# Shaping a nanobody against DegU

An isoleucine on a helix of DegU, a transcriptional regulatory protein from Bacteroidota, lies where the binding loops of a nanobody converge. Around it is a hydrophobic patch bordered by charged residues. All structures and binding effects here are computed estimates that await experimental confirmation.

Target sequence: MHKIKILMIEDRKIMRDTIKILLKKTNEIEIVSEADNGEEGLERAIETSADVILLDINLPFMNGFEVAEKVLKINPDKKVLVYSIHNSEYYVAKMFNLGVKGYALKDDSFDFLVEAIKAVYKGKTIISNQIEFKHIRKENLLQIPLQV

Starting nanobody: QVQLQESGGGLVQAGGSLRLSCAASGGTFDFGLMAWFRQAPGKAREFAAGILLIGDSADYEDSVKGRFTISRDNAKNTMYLQMNSLKPEDTAVYYCAAVSLQNILQDNMYKYADYWGKGTQVTVSS

Modelled complex:
Amino acid sequence: MHKIKILMIEDRKIMRDTIKILLKKTNEIEIVSEADNGEEGLERAIETSADVILLDINLPFMNGFEVAEKVLKINPDKKVLVYSIHNSEYYVAKMFNLGVKGYALKDDSFDFLVEAIKAVYKGKTIISNQIEFKHIRKENLLQIPLQV
Amino acid sequence: QVQLQESGGGLVQAGGSLRLSCAASGGTFDFGLMAWFRQAPGKAREFAAGILLIGDSADYEDSVKGRFTISRDNAKNTMYLQMNSLKPEDTAVYYCAAVSLQNILQDNMYKYADYWGKGTQVTVSS
């Protein structure tokens, strides 16, 4: 069985270890590479053969916006899923304008995280249902492909 | 319903050791993490050490790394904190805490817990 391979960029050790254990129990998804800061995260994201990059925003040395920007400028085909505490339509819009494919909240269920990883792996876009779009049309984010 | 009872605190000379225990009882709360927080006089309560209950991973605040060791005995529902090479700045009330998997995943576990013990005093004299 082919498992979806993840590079996880997350600075909290307990968080990384929890996500890794829970994903391993799915038998469908595995963490194959990790970084605990933005600078190492960027380096690994450029060179990784992982299918999906799971990216936090709050990272030491280089935040997740900068990591996403630099990775996707070098290789727009990288599949990036943001996994963040930040419930903000503006953060979602900023990440999608950079070429990110998904935005999940840490406040979402773990089942939703699994769903989001699978969707991004299949080339779909996905945004947490908990994000309220008051000023930005969600449909425009889901329908706007990044083109060179 | 869930109750956490600390023991093992006391007065010790600098350089000495103490072992704290936290026994969990009651309730059906499904713990993801057990942790020790500490509160020095006049300061905010802060994370000191934690151990993941769905695995064997532990994490430590930088000022206690190498001196403190967290461990657990699942048969007794008891967590331990071995504190070696104690310093006067380790003087604090030490609280046992339990954190749900949900709060771990929400990245809350370094400031928040679902259940707290009453605390045990550790005093390190110079």
């Amino acid at each position: 069985m082919h498992k979806i391979k993840i590079l996880m960029i997350e600075d909290r050790k307990i968080m990384r270890d929890t996500i890794k254990i829970l994903l391993k129990k799915t038998n469908e998804i595995e963490i194959v590479s990790e970084a605990d800061n933005g600078e190492e995260g960027l380096e690994r994201a450029i060179e990784t053969s992982a299918d999906v990059i799971l990216l936090d925003i709050n990272l030491p040395f280089m935040n997740g916006f900068e990591v996403a920007e630099k990775v996707l400028k070098i290789n727009p085909d990288k599949k990036v899923l943001v996994y963040s505490i930040h419930n903000s339509e503006y953060y979602v819009a900023k990440m999608f304008n950079l070429g990110v494919k998904g935005y999940a909240l840490k406040d979402d269920s773990f089942d939703f995280l699994v769903e989001a990883i699978k969707a991004v792996y299949k080339g779909k876009t996905i945004i947490s249902n908990q994000i309220e779009f008051k000023h930005i049309r969600k449909e425009n984010l889901l329908q706007i492909p990044l083109q060179v | 319903q869930v109750q956490l009872q600390e023991s093992g605190g006391g007065l010790v000379q600098a350089g000495g050791s103490l072992r704290l225990s936290c026994a969990a009882s009651g309730g059906t709360f499904d713990f993801g993490l057990m942790a020790w927080f500490r509160q020095a006089p006049g300061k905010a309560r802060e994370f000191a050490a934690g151990i993941l209950l769905i695995g064997d991973s532990a994490d430590y605040e930088d000022s206690v790394k190498g001196r403190f060791t967290i461990s657990r005995d699942n048969a007794k529902n008891t967590m331990y904190l071995q504190m070696n090479s104690l310093k006067p700045e380790d003087t604090a009330v030490y609280y046992c805490a339990a954190v749900s998997l949900q709060n771990i995943l929400q990245d809350n576990m370094y400031k928040y817990a679902d259940y707290w013990g009453k605390g045990t005093q550790v005093t390190v004299s110079s």

Numbering runs sequentially along each chain, with no antibody scheme. Every mutation is in the binder, and each step starts from the best design so far.

## Step 1

The mutations are isoleucine 54 to glutamate, glutamine 106 to lysine and asparagine 108 to aspartate. Ile54 in CDR2 rests on target Ile21; in CDR3, Gln106 hydrogen-bonds to target Asp107 and Asn108 has no lasting contact. If built, would this variant bind better than the start?

The prediction is yes, and all three are kept. Glu54 still meets target Ile21, Lys106 loses the hydrogen bond, and CDR3 gains contacts with target Thr18, Ile19 and Leu22. Closer packing may explain the shared gain.

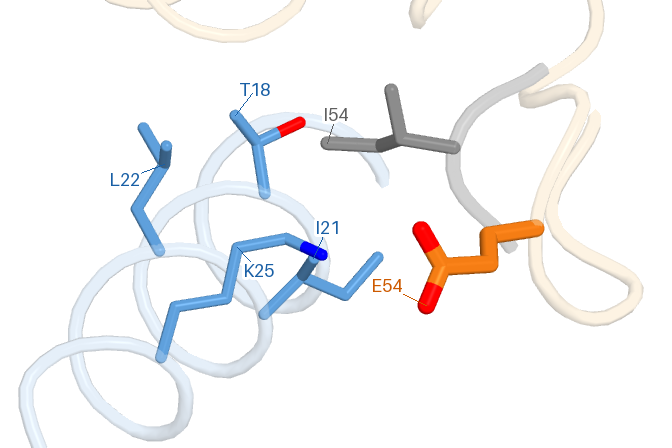
Isoleucine 54 to glutamate, with the old side chain gray, the new one orange and target residues, including Ile21 and Lys25, blue. Only one of the repeated predictions is pictured each time, with dashes for its possible hydrogen bonds; the text goes by what most predictions agree on, which may be fewer bonds.

## Step 2

In CDR3, Ser100 has no steady partner, while Gln102 touches target Leu22 and Phe110. Do serine 100 to threonine and glutamine 102 to glutamate tighten or loosen the modelled complex?

They tighten it, and both carry forward. Thr100 remains unengaged and Glu102 keeps only target Phe110, so the contacts do not explain the gain.

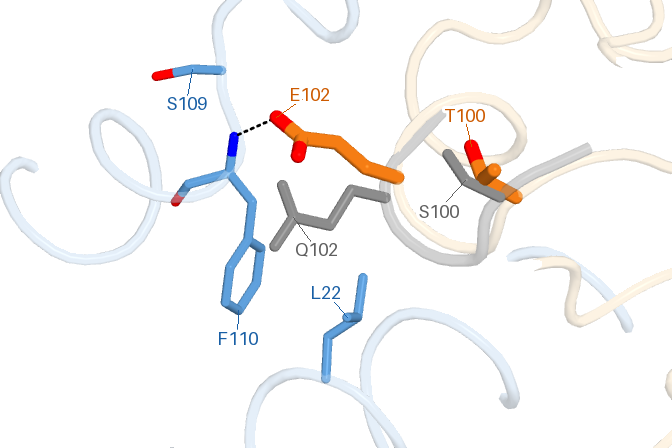
Glutamine 102 to glutamate and serine 100 to threonine, with target Leu22 and Phe110.

## Step 3

Gly50 in CDR2 grazes target Ile14; in CDR3, Leu101 meets target Thr18 and Leu22, and Ile104 meets Thr18. Would glycine 50 to leucine, leucine 101 to methionine and isoleucine 104 to valine disrupt binding?

Yes, predicted binding suffers badly, and they are dropped. Leu50 reaches target Ile14, but binder Leu33 loses it, and Met101 leaves target Thr18. Disturbed packing may outweigh new salt bridges, including one from Glu54 to target Lys25.

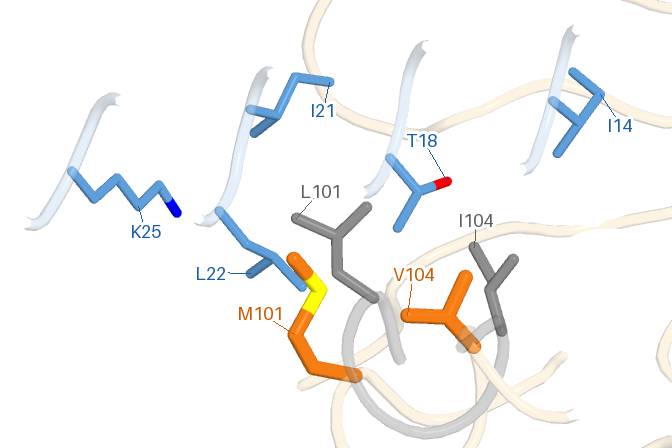
Leucine 101 to methionine and isoleucine 104 to valine, with target Thr18 and Leu22.

## Step 4

Binder Glu54, Asp59 and Ile104 touch target Ile21, Ile14 and Thr18, respectively. With glutamate 54 to phenylalanine, aspartate 59 to asparagine and isoleucine 104 to tyrosine, does the nanobody hold on as well?

No, it is predicted to hold far less well and is discarded. No reliable bound arrangement emerges, so crowding by the rings is only a guess.

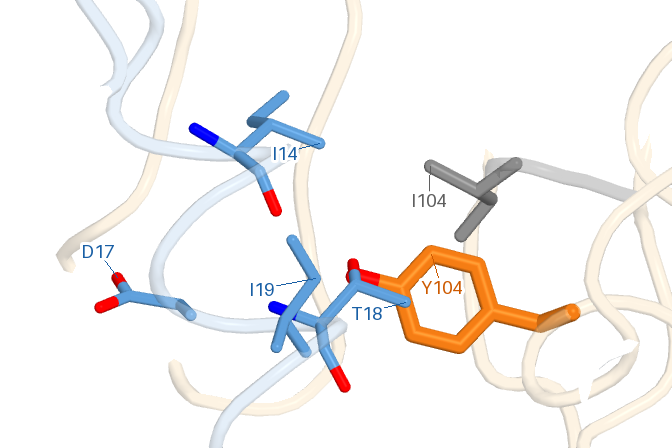
Isoleucine 104 to tyrosine, laid onto the earlier pose, with target Ile14 and Thr18.

## Step 5

Asp59 lies against target Ile14, and Glu102 against target Phe110. Is the effect of aspartate 59 to isoleucine and glutamate 102 to tryptophan on computed affinity positive, negative or null?

It is strongly negative, and neither stays. The binder cannot be placed with confidence; added bulk or lost negative charge might be responsible.

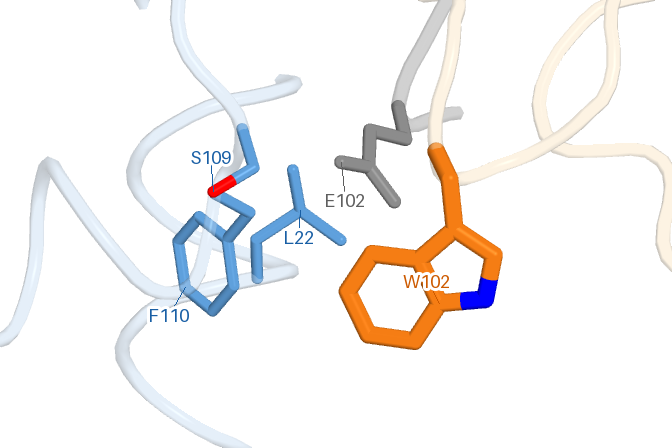
Glutamate 102 to tryptophan, with target Leu22 and Phe110.

## Step 6

In CDR3, Asp107 forms a salt bridge with target Arg12 and touches target Ile85, while Met109 meets target Ile14. Could aspartate 107 to lysine and methionine 109 to isoleucine cost some grip?

Yes, the modelled grip loosens, and both are dropped. Ile109 retains its contact, but Lys107 finds no steady partner. Reversing the charge near target Arg12 is the likely cost.

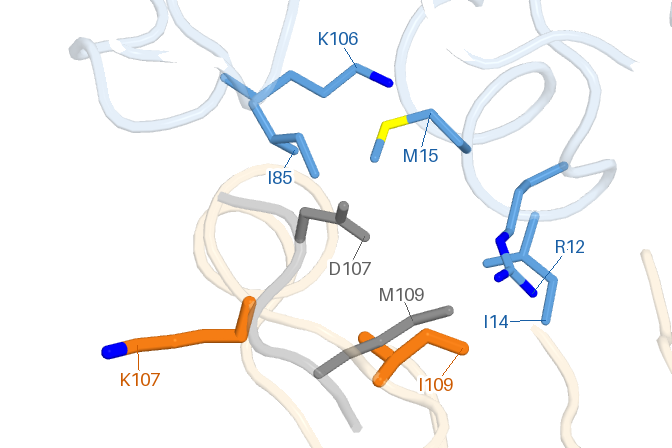
Aspartate 107 to lysine and methionine 109 to isoleucine, with target Arg12, Ile14 and Ile85.

## Step 7

Gly50 brushes target Ile14, and Leu101 sits on target Thr18 and Leu22. Would a variant with glycine 50 to tyrosine and leucine 101 to tyrosine beat the best design so far?

Probably not; it is predicted to fall short and is set aside. Tyr50 meets target Ile14 and Tyr101 adds target Ile21, but Leu52 loses target Ile14 and Glu102 loses target Phe110. The rings may displace useful neighbours.

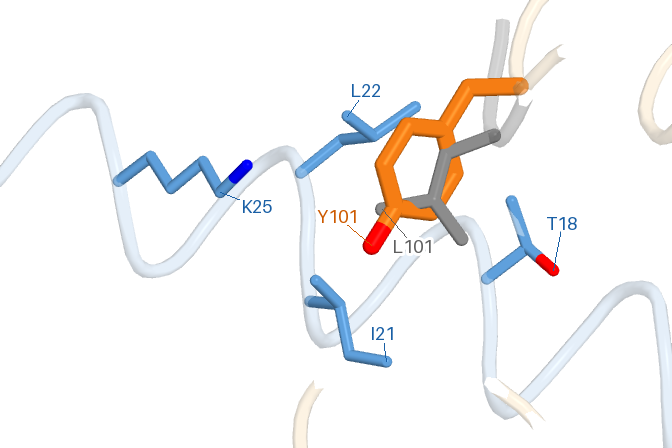
Leucine 101 to tyrosine, with target Thr18, Ile21 and Leu22.

## Step 8

In CDR2, Asp56 has no steady contact and Ser57 hydrogen-bonds to target Asp17. Leu105 in CDR3 touches target Thr18, Ile19, Leu22 and Phe110. Do aspartate 56 to glycine, serine 57 to threonine and leucine 105 to valine tighten or loosen the modelled complex?

They tighten it, and all are kept. Thr57 preserves the hydrogen bond and packs against target Lys13 and Ile14. Val105 now meets target Met15, Thr18, Tyr83 and Lys106. Binder Asp108 replaces its neighbour Asp107 at target Arg12, making a salt bridge and a backbone hydrogen bond. The shorter valine may let CDR3 reseat, though no mutation is tested alone.

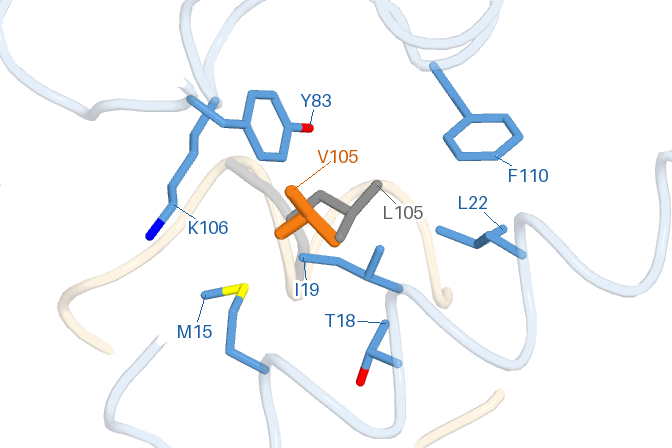
Leucine 105 to valine, with target Met15, Thr18, Leu22 and Tyr83.

## Step 9

Glu54 touches target Ile21, Thr57 meets target Lys13, Ile14 and Asp17, and Glu102 touches target Phe110. Would returning glutamate 54 to isoleucine, threonine 57 to serine and glutamate 102 to glutamine disrupt binding?

Yes, severely in the model, so the reversions are rejected. Ile54 keeps its contact, Ser57 hydrogen-bonds to target Lys13 and Asp17 but leaves Ile14, and Gln102 only skims target Leu22. The lost charges and threonine methyl group may all matter.

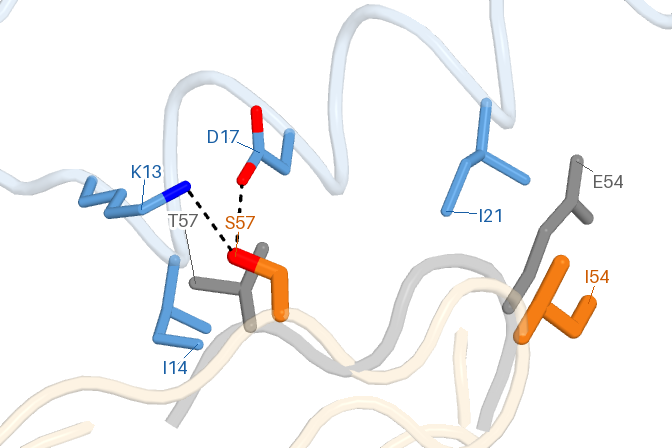
Threonine 57 to serine and glutamate 54 to isoleucine, with target Lys13, Asp17 and Ile21.

## Step 10

Glu54 rests on target Ile21, Asp59 grazes target Ile14, and Tyr110 in CDR3 grazes target Arg12 and Ile14. After glutamate 54 to alanine, aspartate 59 to serine and tyrosine 110 to phenylalanine, does the binder hold on as well?

No, its predicted hold is far weaker, and none is kept. Contacts change little, except that binder Phe110 settles against target Arg12. Removing acids that face a lysine-bearing helix may weaken electrostatic attraction.

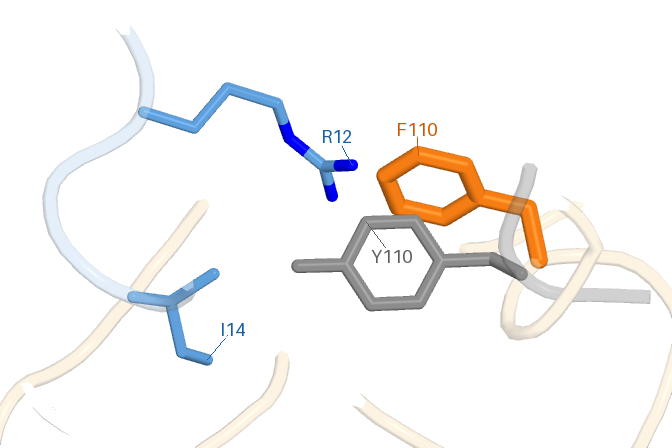
Tyrosine 110 to phenylalanine, with target Arg12 and Ile14.

## Step 11

Leu101 spans target Thr18, Ile21 and Leu22, sharing Ile21 with binder Glu54 and Thr18 with binder Ile104. How do glutamate 54 to leucine, leucine 101 to tyrosine and isoleucine 104 to valine affect computed affinity?

The effect is strongly negative, and they are dropped. Each position keeps its partners, although Leu33 loses target Ile14. Contacts explain little here; the missing charge at 54 is a plausible contributor.

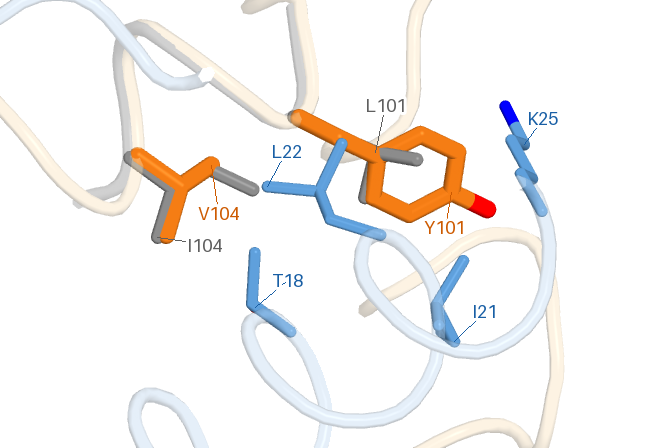
Leucine 101 to tyrosine and isoleucine 104 to valine, with target Thr18, Ile21 and Leu22.

## Step 12

Leu33 in CDR1 meets target Ile14, Glu54 meets target Ile21, and Tyr110 skims target Arg12 and Ile14. Could leucine 33 to glutamate, glutamate 54 to phenylalanine and tyrosine 110 to phenylalanine cost some grip?

Yes, the predicted grip weakens greatly, and the variant is discarded. No dependable pose is found, but placing a charge against hydrophobic target Ile14 is probably unfavorable.

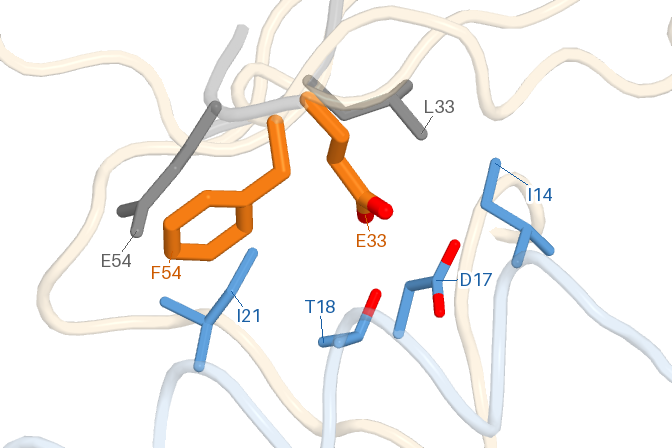
Glutamate 54 to phenylalanine and leucine 33 to glutamate, laid onto the earlier pose, with target Ile14 and Ile21.

## Step 13

Binder Asp108 pairs with target Arg12 and touches target Met15 and Ile85. Glu102 meets target Phe110, and Tyr110 brushes target Arg12 and Ile14. Would glutamate 102 to aspartate, aspartate 108 to glutamate and tyrosine 110 to phenylalanine beat the best design so far?

Probably not; the variant is predicted to fall far short and is dropped. Glu108 has no steady contact, while binder Asp102 and Phe110 only graze the target. Charge is conserved, so side-chain length probably matters.

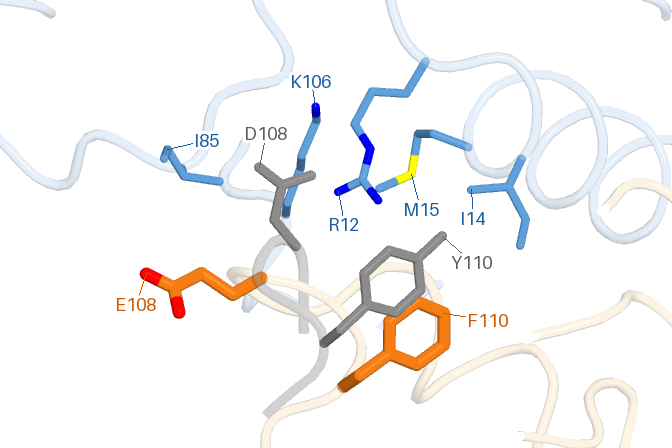
Aspartate 108 to glutamate and tyrosine 110 to phenylalanine, with target Arg12, Met15 and Ile85.

## Step 14

Asp59 lightly touches target Ile14, and binder Lys106 lies against target Asp107. Do aspartate 59 to isoleucine and lysine 106 to arginine tighten or loosen the modelled complex?

They loosen it greatly, and neither stays. Arg106 keeps its partner, and Ile59 and Met109 pack against target Ile14, but binder Asp108 loses target Arg12 and Ile85. That loss may outweigh the added packing.

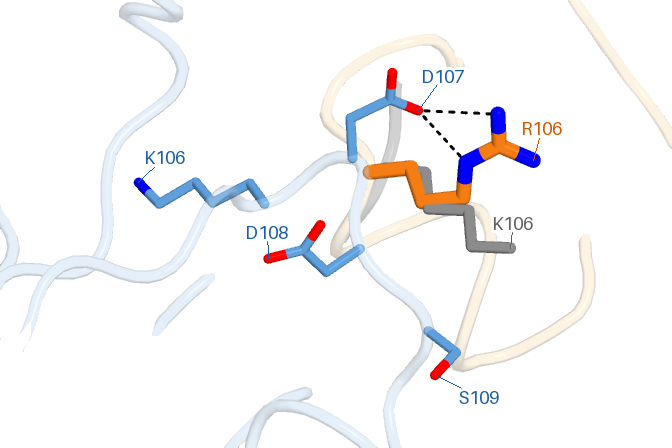
Lysine 106 to arginine, with target Lys106, Asp107 and Asp108.

## Step 15

Glu54 touches target Ile21, and Ile104 touches target Thr18. Would glutamate 54 to aspartate and isoleucine 104 to threonine disrupt binding?

Yes, predicted binding falls sharply, and both are rejected. They retain their partners, but Val105 loses target Tyr83 and Lys106. A shorter acid or a more polar residue at 104 may shift the fit.

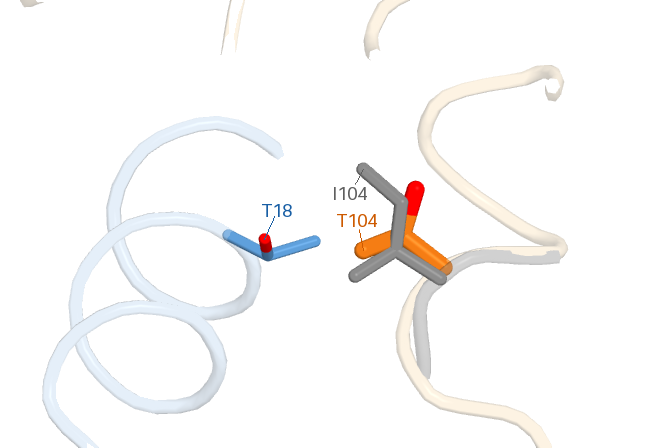
Isoleucine 104 to threonine, with target Thr18.

## The resulting design

The step 8 design is best overall, with a confidently modelled interface and far better predicted binding than the start. It carries the mutations of steps 1, 2 and 8.

Final nanobody: QVQLQESGGGLVQAGGSLRLSCAASGGTFDFGLMAWFRQAPGKAREFAAGILLEGGTADYEDSVKGRFTISRDNAKNTMYLQMNSLKPEDTAVYYCAAVTLENIVKDDMYKYADYWGKGTQVTVSS

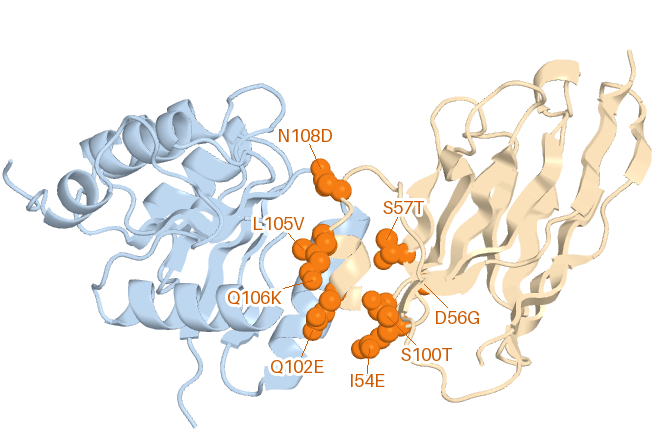
The final complex, with the target pale blue, the binder pale orange and side chains that differ from the start as orange spheres.

## What DegU wants from a binder

The predictions favor aliphatic side chains along the target helix: Leu33 and Leu52 on target Ile14, Leu101 and Ile104 around target Thr18, and a compact Val105 by target Met15 and Tyr83. Around these, they favor Thr57 hydrogen-bonded to target Asp17, Asp108 paired with target Arg12, Lys106 beside target Asp107, and glutamates at 54 and 102 against target Ile21 and Phe110.

They disfavor bulk at binder position 50, replacing Glu54, Asp59, Leu101 or Ile104, resizing the interface acids, and placing positive charge near target Arg12. Because every step combines mutations, these preferences are inferences from groups of changes.